Student: The target is a phasin protein from Rhizobiaceae: MSDVTSGQEARSVVSFFPLAWRQDLVKRSAIALDNHHGNAAIDFWRNTCRDLGAELIARGCPEEEMRLQILDFQAAVQVELLEMHRAELARG

The starting antibody Fv, numbered sequentially along each chain, is: VH: EVKLVESGGGLVKPGGSLKLSCAASGFTLLVYEMSWVRQTADKRLEWVASIVNYDITVYSGSVKGRFTISRDIARNILYLQMSSLRSEDTAMYYCARLPFFFFDDQYWGQGTLVTVSA VL: DVVVTQTPLSLPVSLGDQASISCRSSQSLDSSYGLTNLEWYLQKPGQSPKLLIYKVDSRASGVPDRFSGSGSGTDFTLKISRVEAEDLGVYYCFQQRGTPLTFGGGTKLEIK

Structure prediction before any mutation:
Amino acid sequence: MSDVTSGQEARSVVSFFPLAWRQDLVKRSAIALDNHHGNAAIDFWRNTCRDLGAELIARGCPEEEMRLQILDFQAAVQVELLEMHRAELARG
Amino acid sequence: EVKLVESGGGLVKPGGSLKLSCAASGFTLLVYEMSWVRQTADKRLEWVASIVNYDITVYSGSVKGRFTISRDIARNILYLQMSSLRSEDTAMYYCARLPFFFFDDQYWGQGTLVTVSA
Amino acid sequence: DVVVTQTPLSLPVSLGDQASISCRSSQSLDSSYGLTNLEWYLQKPGQSPKLLIYKVDSRASGVPDRFSGSGSGTDFTLKISRVEAEDLGVYYCFQQRGTPLTFGGGTKLEIK
């Protein structure tokens, strides 16, 4: 344990609105990702996650919290993509 | 404890097929980008393929159309299906979770040897 | 495609010497917010590669401070201030700016 973790309570009172709860961002990201193919899709995805993570760090988000935020965001986009695909199959 | 364990390597003739497995423990494959990286006898490293969430895949030009990366989330296993194998595919194949640039965590398996020889 | 080129390919040193390894990229590795996706790996005999440096100059957990990375754009350097026996092996630079992801050709650090 480091002195940083002993100050965890002070840093945890500075909370960031979860990326995964930003519905507009999650939906826009899923739509944008769905519109890319091959290398372009993976490069878009990497850049989206890198940009969001860098923005959190610039605003003072602790690195471990930023990591968890990006993981949760990735899961939310995955759920959105699966829902979009299910809706497409339902339209036939 | 994070571990990656490759298996499925072996001797195969040119034109043949082989399926590699990588059993992951200590984390879920669901959200992490996973990669196959190979190392030839001259010690050169070559990225082979990656898979990210939603099974978005990307391949090096040398294997595109012949190799397929995939995963079984329920079993937490990463796969590399290799087809139309050539002698230049002979290498030690590593399963890796490469660092994402905000994370310094990285994990490589021990590797599994694939030999393509007549 | 982004090509990264390492020099030298072989680097004989005496223990305690400073060592310097260069990595040059065919395209800038700089990205949004100024973050640069250049990593350095060490592979010791009989082992898998292990991360030394990420983001050009950030040491991975457990890496001694005698290892330092520097550079920007297309030119990057790994320095070892005082080579120890456990530092011997093959060093690789690696770019993750875009796919295909590419490794340098390797630099073998060995004792004279």

Tutor: All structures and outcomes here come from computation, not experiment.

Student: Is binding to the target preserved in the VH F103M variant?

Tutor: Yes, it is predicted to be essentially preserved. In CDR-H3, methionine keeps phenylalanine's packing against target R67 and adds target M66, which VH F102 loses. That looks like an even trade, and the starting design remains the parent.

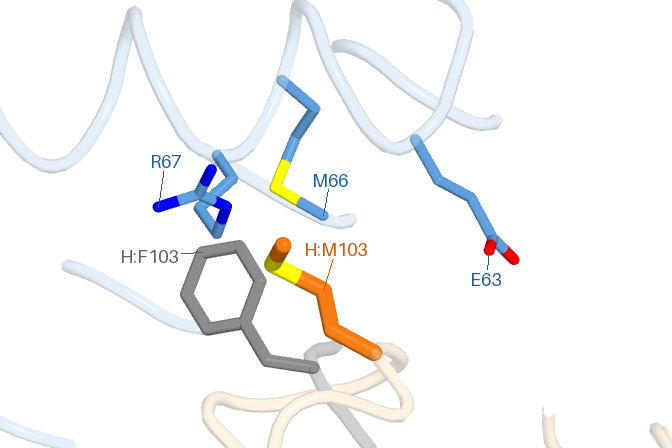
VH F103M is shown with the old side chain gray, the new one orange, and target E63, M66 and R67 blue. The close-ups each come from a single predicted structure, whose polar contacts are dashed; the description keeps to bonds found in a majority of the models.

Student: Up, down, or flat: binding after VH Y32N/Y54N/V58N?

Tutor: Down, in the prediction. In the parent, VH Y32 rests on target L71, VH Y54 grazes target Q78 and L81, and VH V58 meets target N39 and I42. Asparagines offer less nonpolar surface, but the variant has no reliable pose to confirm that explanation.

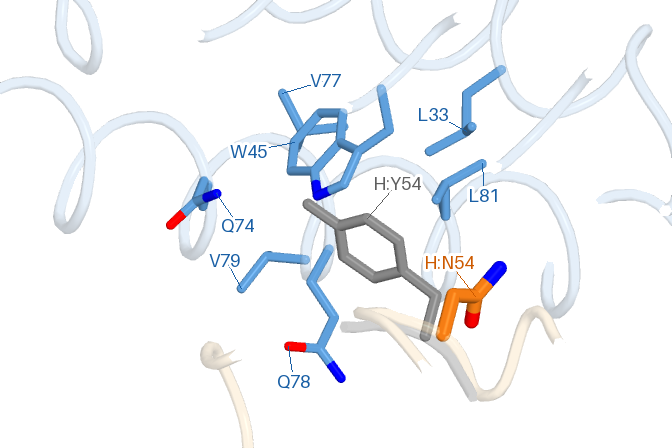
VH Y54N is shown near target W45, Q78 and L81.

Student: What happens to affinity when VH Y54H/V58P is introduced?

Tutor: Predicted affinity falls. Histidine shrinks a peripheral ring in CDR-H2, while proline replaces the valine against target N39 and I42. Proline could distort the backbone, though the pose is too uncertain to tell.

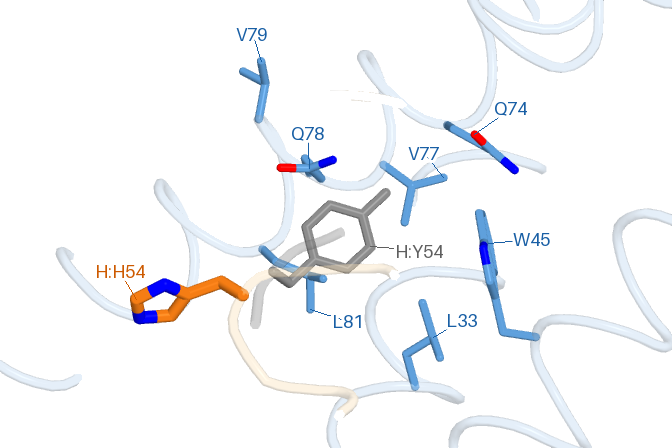
VH Y54H is shown near target Q74, Q78 and L81.

Student: Is binding gained or reduced with VH Y54N plus VL S32N/L101V?

Tutor: Neither; it is predicted to be about unchanged, so the parent stays. There, VH Y54 is peripheral, VL S32 brushes target D51, and VL L101 lies against target R46. The substitutions seem tolerated together, but their contacts cannot be placed with confidence.

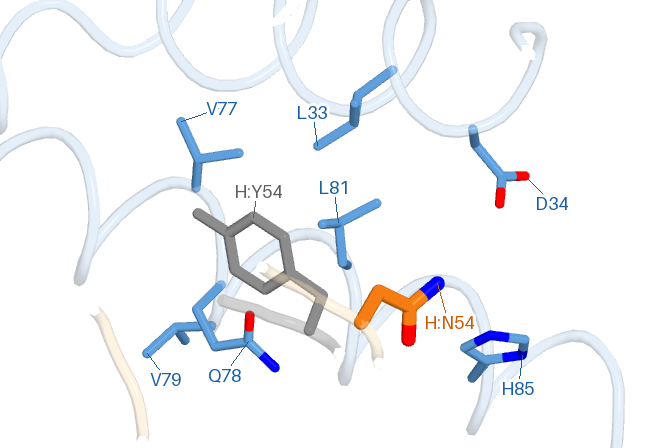
VH Y54N is shown with target Q78, L81 and H85.

Student: Is binding preserved in the VL T99A variant?

Tutor: Yes, essentially preserved in the model, and the parent is kept. This CDR-L3 threonine hydrogen-bonds to target N39 and D43, whereas alanine hardly reaches them. Those bonds may add little, perhaps because water can replace them.

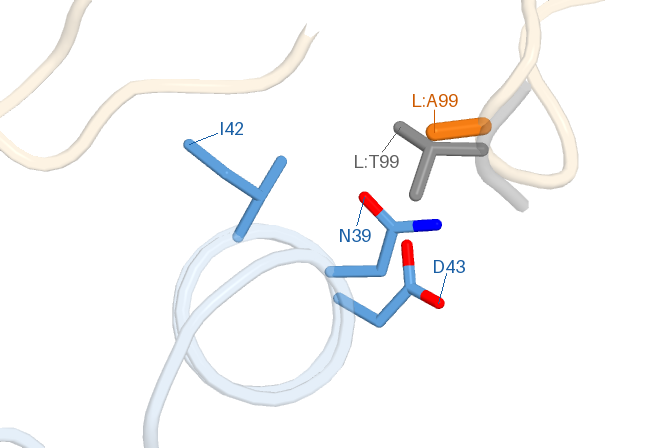
VL T99A is shown beside target N39, I42 and D43.

Student: Up, down, or flat after VH L30R/Y54S?

Tutor: Predicted binding is down. The CDR-H1 leucine against target Q78 becomes charged, and the CDR-H2 ring near target L81 disappears. Without a dependable pose, the cause stays open.

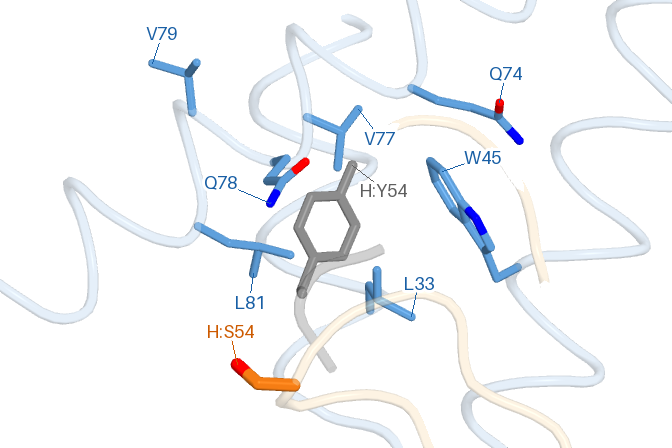
VH Y54S is laid onto the parent's pose near target Q78 and L81.

Student: What happens to affinity with VH E33Q plus VL Y54R?

Tutor: It is expected to fall. VH E33 forms a salt bridge with target R46, which neutral glutamine cannot reproduce. That may be the cost, but the framework tyrosine skimming target E63 changes too, and the new pose is unresolved.

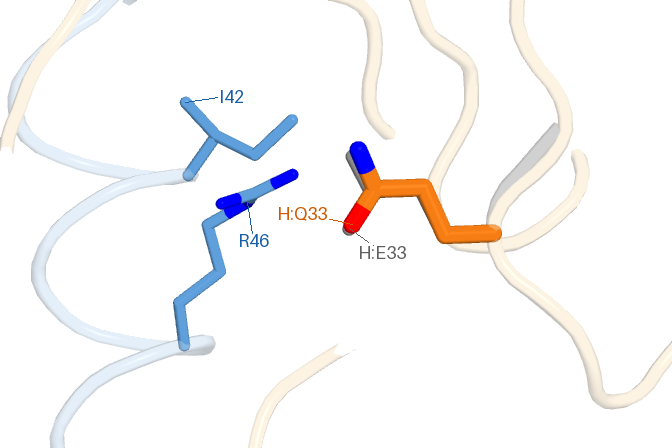
VH E33Q is laid onto the parent's pose beside target I42 and R46.

Student: Is binding gained or reduced with VH E33D/F101Q plus VL T99N?

Tutor: Reduced, by prediction. Aspartate keeps the charge facing target R46 but has less reach, glutamine removes a ring from target R50, and asparagine alters the group bonding to target N39 and D43. Any could matter, and no trustworthy pose separates them.

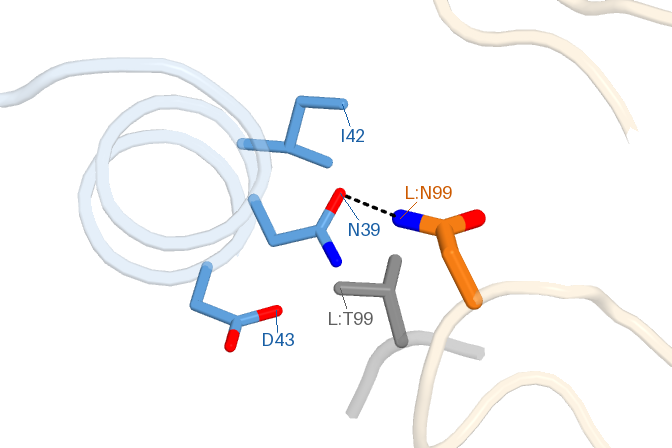
VL T99N is shown beside target N39, I42 and D43.

Student: Is binding preserved in the VL S31W/G98S variant?

Tutor: Preserved and improved, the prediction says, so this becomes the parent. VL S31 in CDR-L1 has no stable contact, but tryptophan lies against target N47 and D51 and hydrogen-bonds to the latter. VL S98, like the glycine, only grazes target D43. The broad ring is a plausible contributor, though it is not tested alone, and the pose shifts, bringing VH N53 onto target Q74.

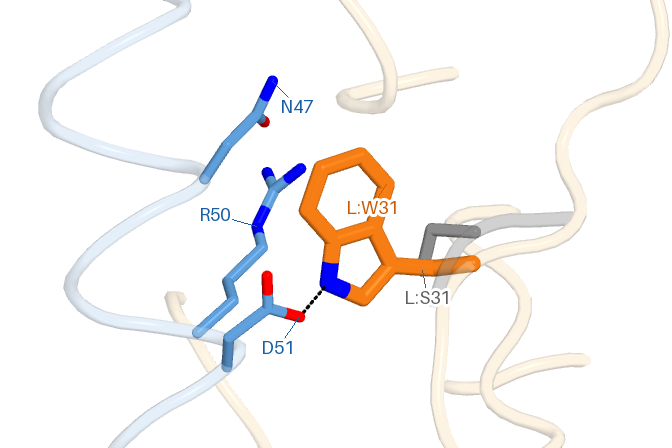
VL S31W is shown with target N47, R50 and D51.

Student: Up, down, or flat: binding after VL S98K?

Tutor: Flat in the model, so serine stays. Lysine could pair with target D43, yet it scarcely touches that residue, which may be why the charge brings no benefit.

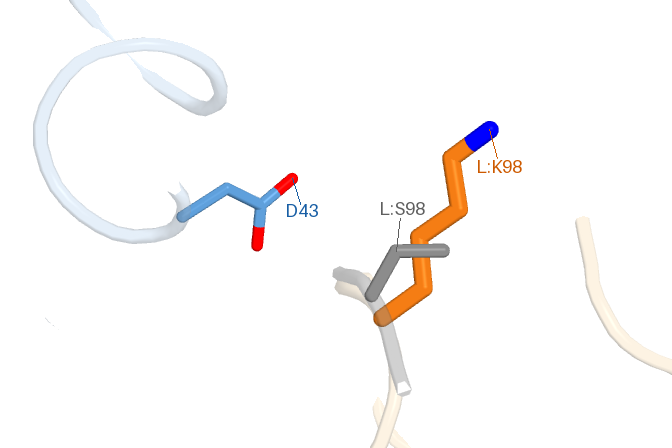
VL S98K is shown near target D43.

Student: What happens to affinity when VH F101Y is introduced?

Tutor: Predicted affinity rises, and the substitution is carried forward. In the parent, phenylalanine only brushes target R50; tyrosine settles against target R50, G53, M66 and R67. Elsewhere, VH Y54 gains a hydrogen bond to the backbone of target L71. The added hydroxyl shows no bond to the target, so better seating of the ring is the likelier reason.

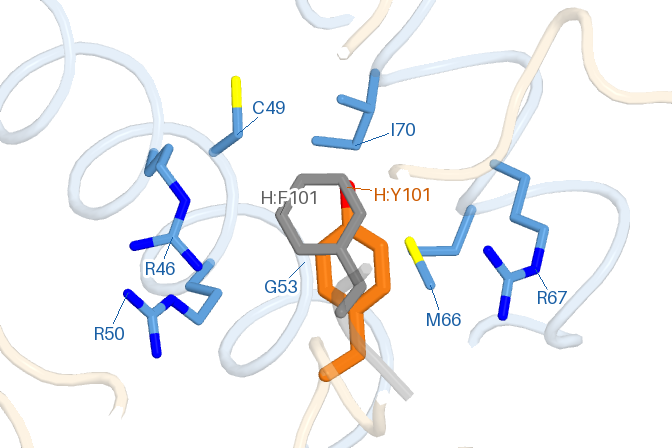
VH F101Y is shown among target R50, G53, M66 and R67.

Student: Is binding gained or reduced with VH D55Y plus VL Y33N/S98K?

Tutor: Reduced, as modelled. VL Y33 leans on target D51, and asparagine loses that contact. VH position 55 makes no lasting contact either way, and VL S98K alone is neutral in an earlier round. That points toward the missing CDR-L1 ring without proving it.

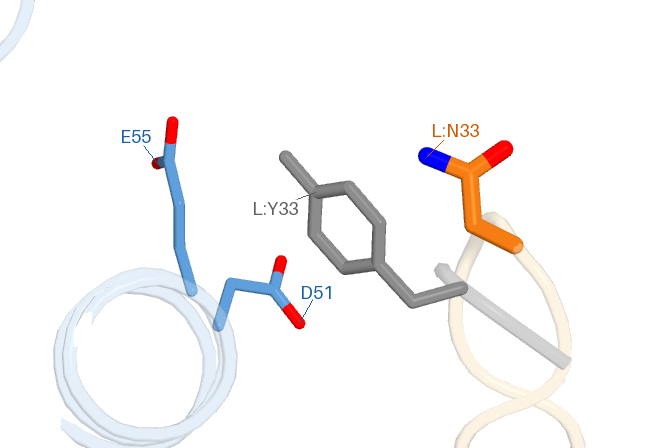
VL Y33N is shown near target D51 and E55.

Student: Is binding preserved in the VH Y32D/N53L/F103N variant?

Tutor: Preserved and greatly improved in the prediction, making this the new parent. VH N53 touches target L71 and hydrogen-bonds to target Q74; leucine instead nestles among target L33, W45, Q74, V77 and Q78, a largely nonpolar patch that should suit it. VH D32 gives up tyrosine's hydrogen bond and packing with target R67 and just skims target L71. VH N103 trades packing on target I57, E63 and M66 for contact with target R67 and a hydrogen bond to the backbone of target E63. Burying leucine is an attractive explanation, but the pose shifts and no substitution is isolated.

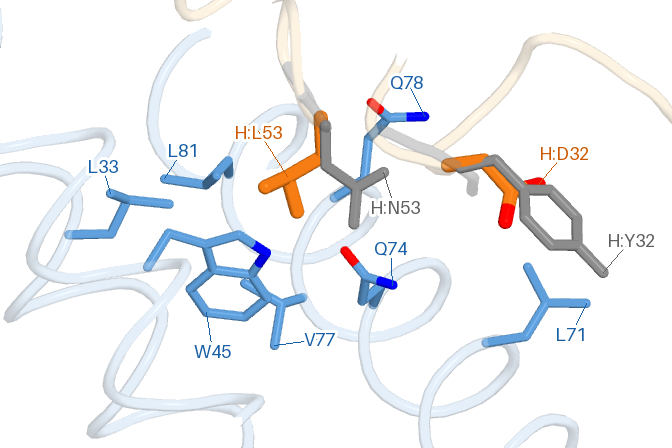
VH N53L and VH Y32D are shown near target L33, W45, L71 and V77, with the old binder laid onto the new pose.

Student: Up, down, or flat after VH S50Y/F100Q?

Tutor: Predicted binding is far down. VH Y50 reaches target I42 and R46, hydrogen-bonding to the arginine, where serine only grazes the isoleucine. But VH F100 packs against target R46 and C49 and bonds through its backbone to target R50, and glutamine loses all of that. The lost ring, crowding by the new tyrosine, or both may be responsible.

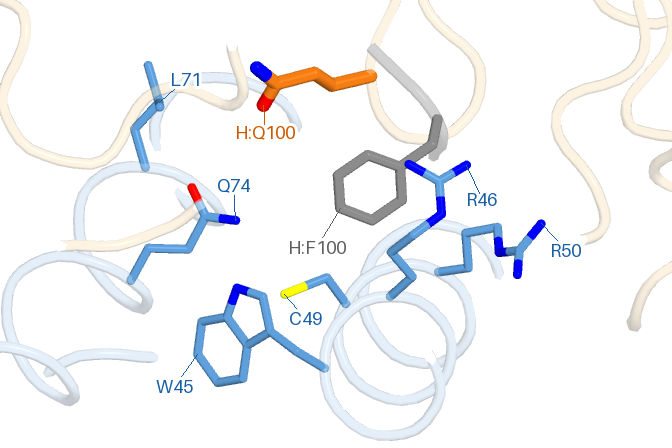
VH F100Q is shown with target R46, C49, R50, L71 and Q74.

Student: What happens to affinity with VL Y33R/Y54K?

Tutor: Computed affinity falls sharply. In this parent, VL Y33 covers target A54, E55 and A58, while VL Y54 packs against and hydrogen-bonds to target E63. Neither replacement holds a contact. Despite those glutamates, positive charge seems a poor substitute for the rings' fit.

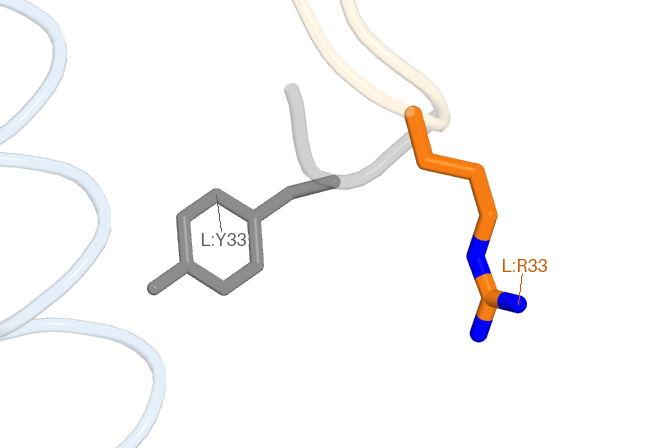
VL Y33R is shown with the old binder laid onto the new pose and no target residue close enough to draw.

Student: Is binding gained or reduced with VH D105N?

Tutor: Neither; predicted binding is about the same, and the parent stays. Asparagine still rests against target R67 but loses the salt bridge, suggesting that this CDR-H3 charge contributes little overall.

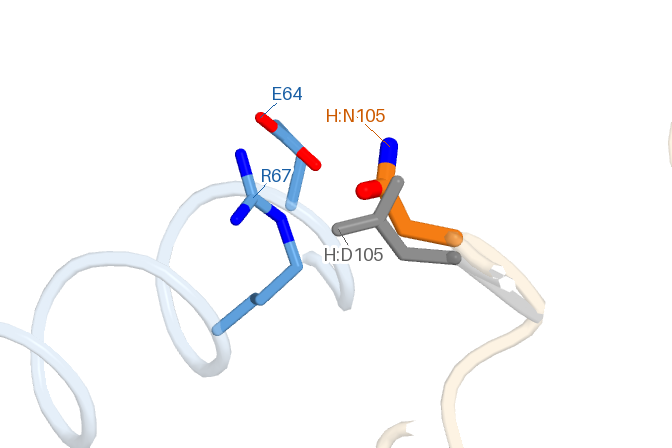
VH D105N is shown beside target E64 and R67.

Student: Is binding preserved in the VH L30N variant?

Tutor: Yes, it is expected to be essentially preserved, so leucine stays. Leucine now only brushes target Q78, while asparagine hydrogen-bonds to it. The bond may merely repay the cost of shedding water.

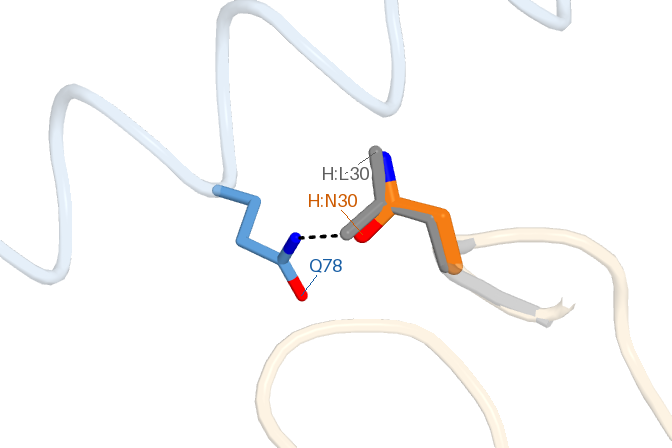
VH L30N is shown beside target Q78.

Student: Up, down, or flat: binding after VH V31L plus VL Q96D?

Tutor: Down, in the model. VH V31 fits against target Q74, A75 and Q78; leucine moves toward target L71, and VH L53 loses target L33 and V77. VL D96 retains backbone bonds to target R46 and R50 but lacks glutamine's side-chain bond to the former. Extra bulk in one place or shorter reach in the other could explain it.

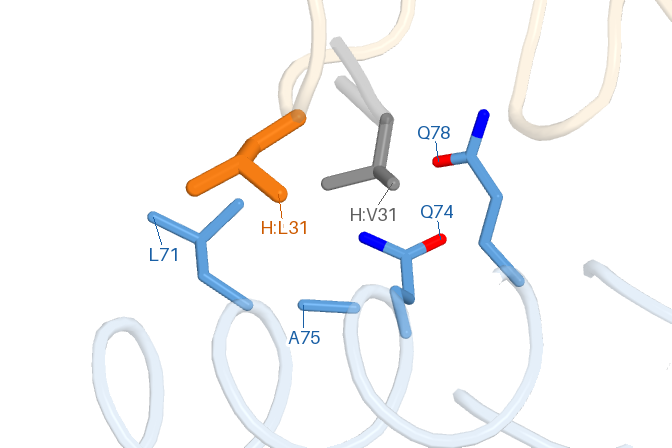
VH V31L is shown with target L71, Q74, A75 and Q78.

Student: Which design is best overall?

Tutor: The one carrying VH Y32D/N53L/F101Y/F103N and VL S31W/G98S. Its interface is confidently modelled, and it is predicted to bind far better than the start: VH: EVKLVESGGGLVKPGGSLKLSCAASGFTLLVDEMSWVRQTADKRLEWVASIVLYDITVYSGSVKGRFTISRDIARNILYLQMSSLRSEDTAMYYCARLPFYFNDDQYWGQGTLVTVSA VL: DVVVTQTPLSLPVSLGDQASISCRSSQSLDWSYGLTNLEWYLQKPGQSPKLLIYKVDSRASGVPDRFSGSGSGTDFTLKISRVEAEDLGVYYCFQQRSTPLTFGGGTKLEIK

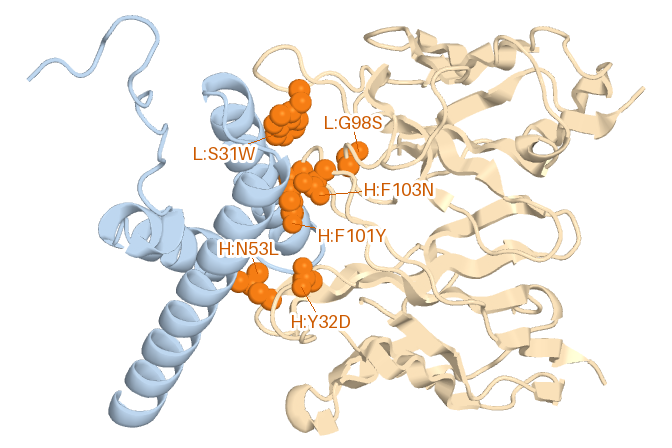
The whole final complex is shown with the target pale blue, the binder pale orange, and side chains that differ from the start as orange spheres.

Student: What does this target want from a binder?

Tutor: The predictions favor close packing along its helices. That means tyrosine at VH 101 against target M66 and R67, the only gain isolated to one substitution, flanked by phenylalanines at VH 100 and 102. The favored combinations also put leucine at VH 53 by target L33, W45 and V77, and tryptophan at VL 31 by target N47 and D51. They retain valine at VH 31, tyrosines at VL 33 and 54, and VH E33 and VL Q96 as polar partners for target R46.

They disfavor swapping the rings at VH 100 and 101 or VL 33 and 54 for amides or charges, and shortening or neutralizing the partners of target R46, though that evidence comes from combined substitutions. VH 30 and 105 and VL 98 and 99 look more forgiving: adding or removing a hydrogen bond or charge there leaves predicted binding about the same.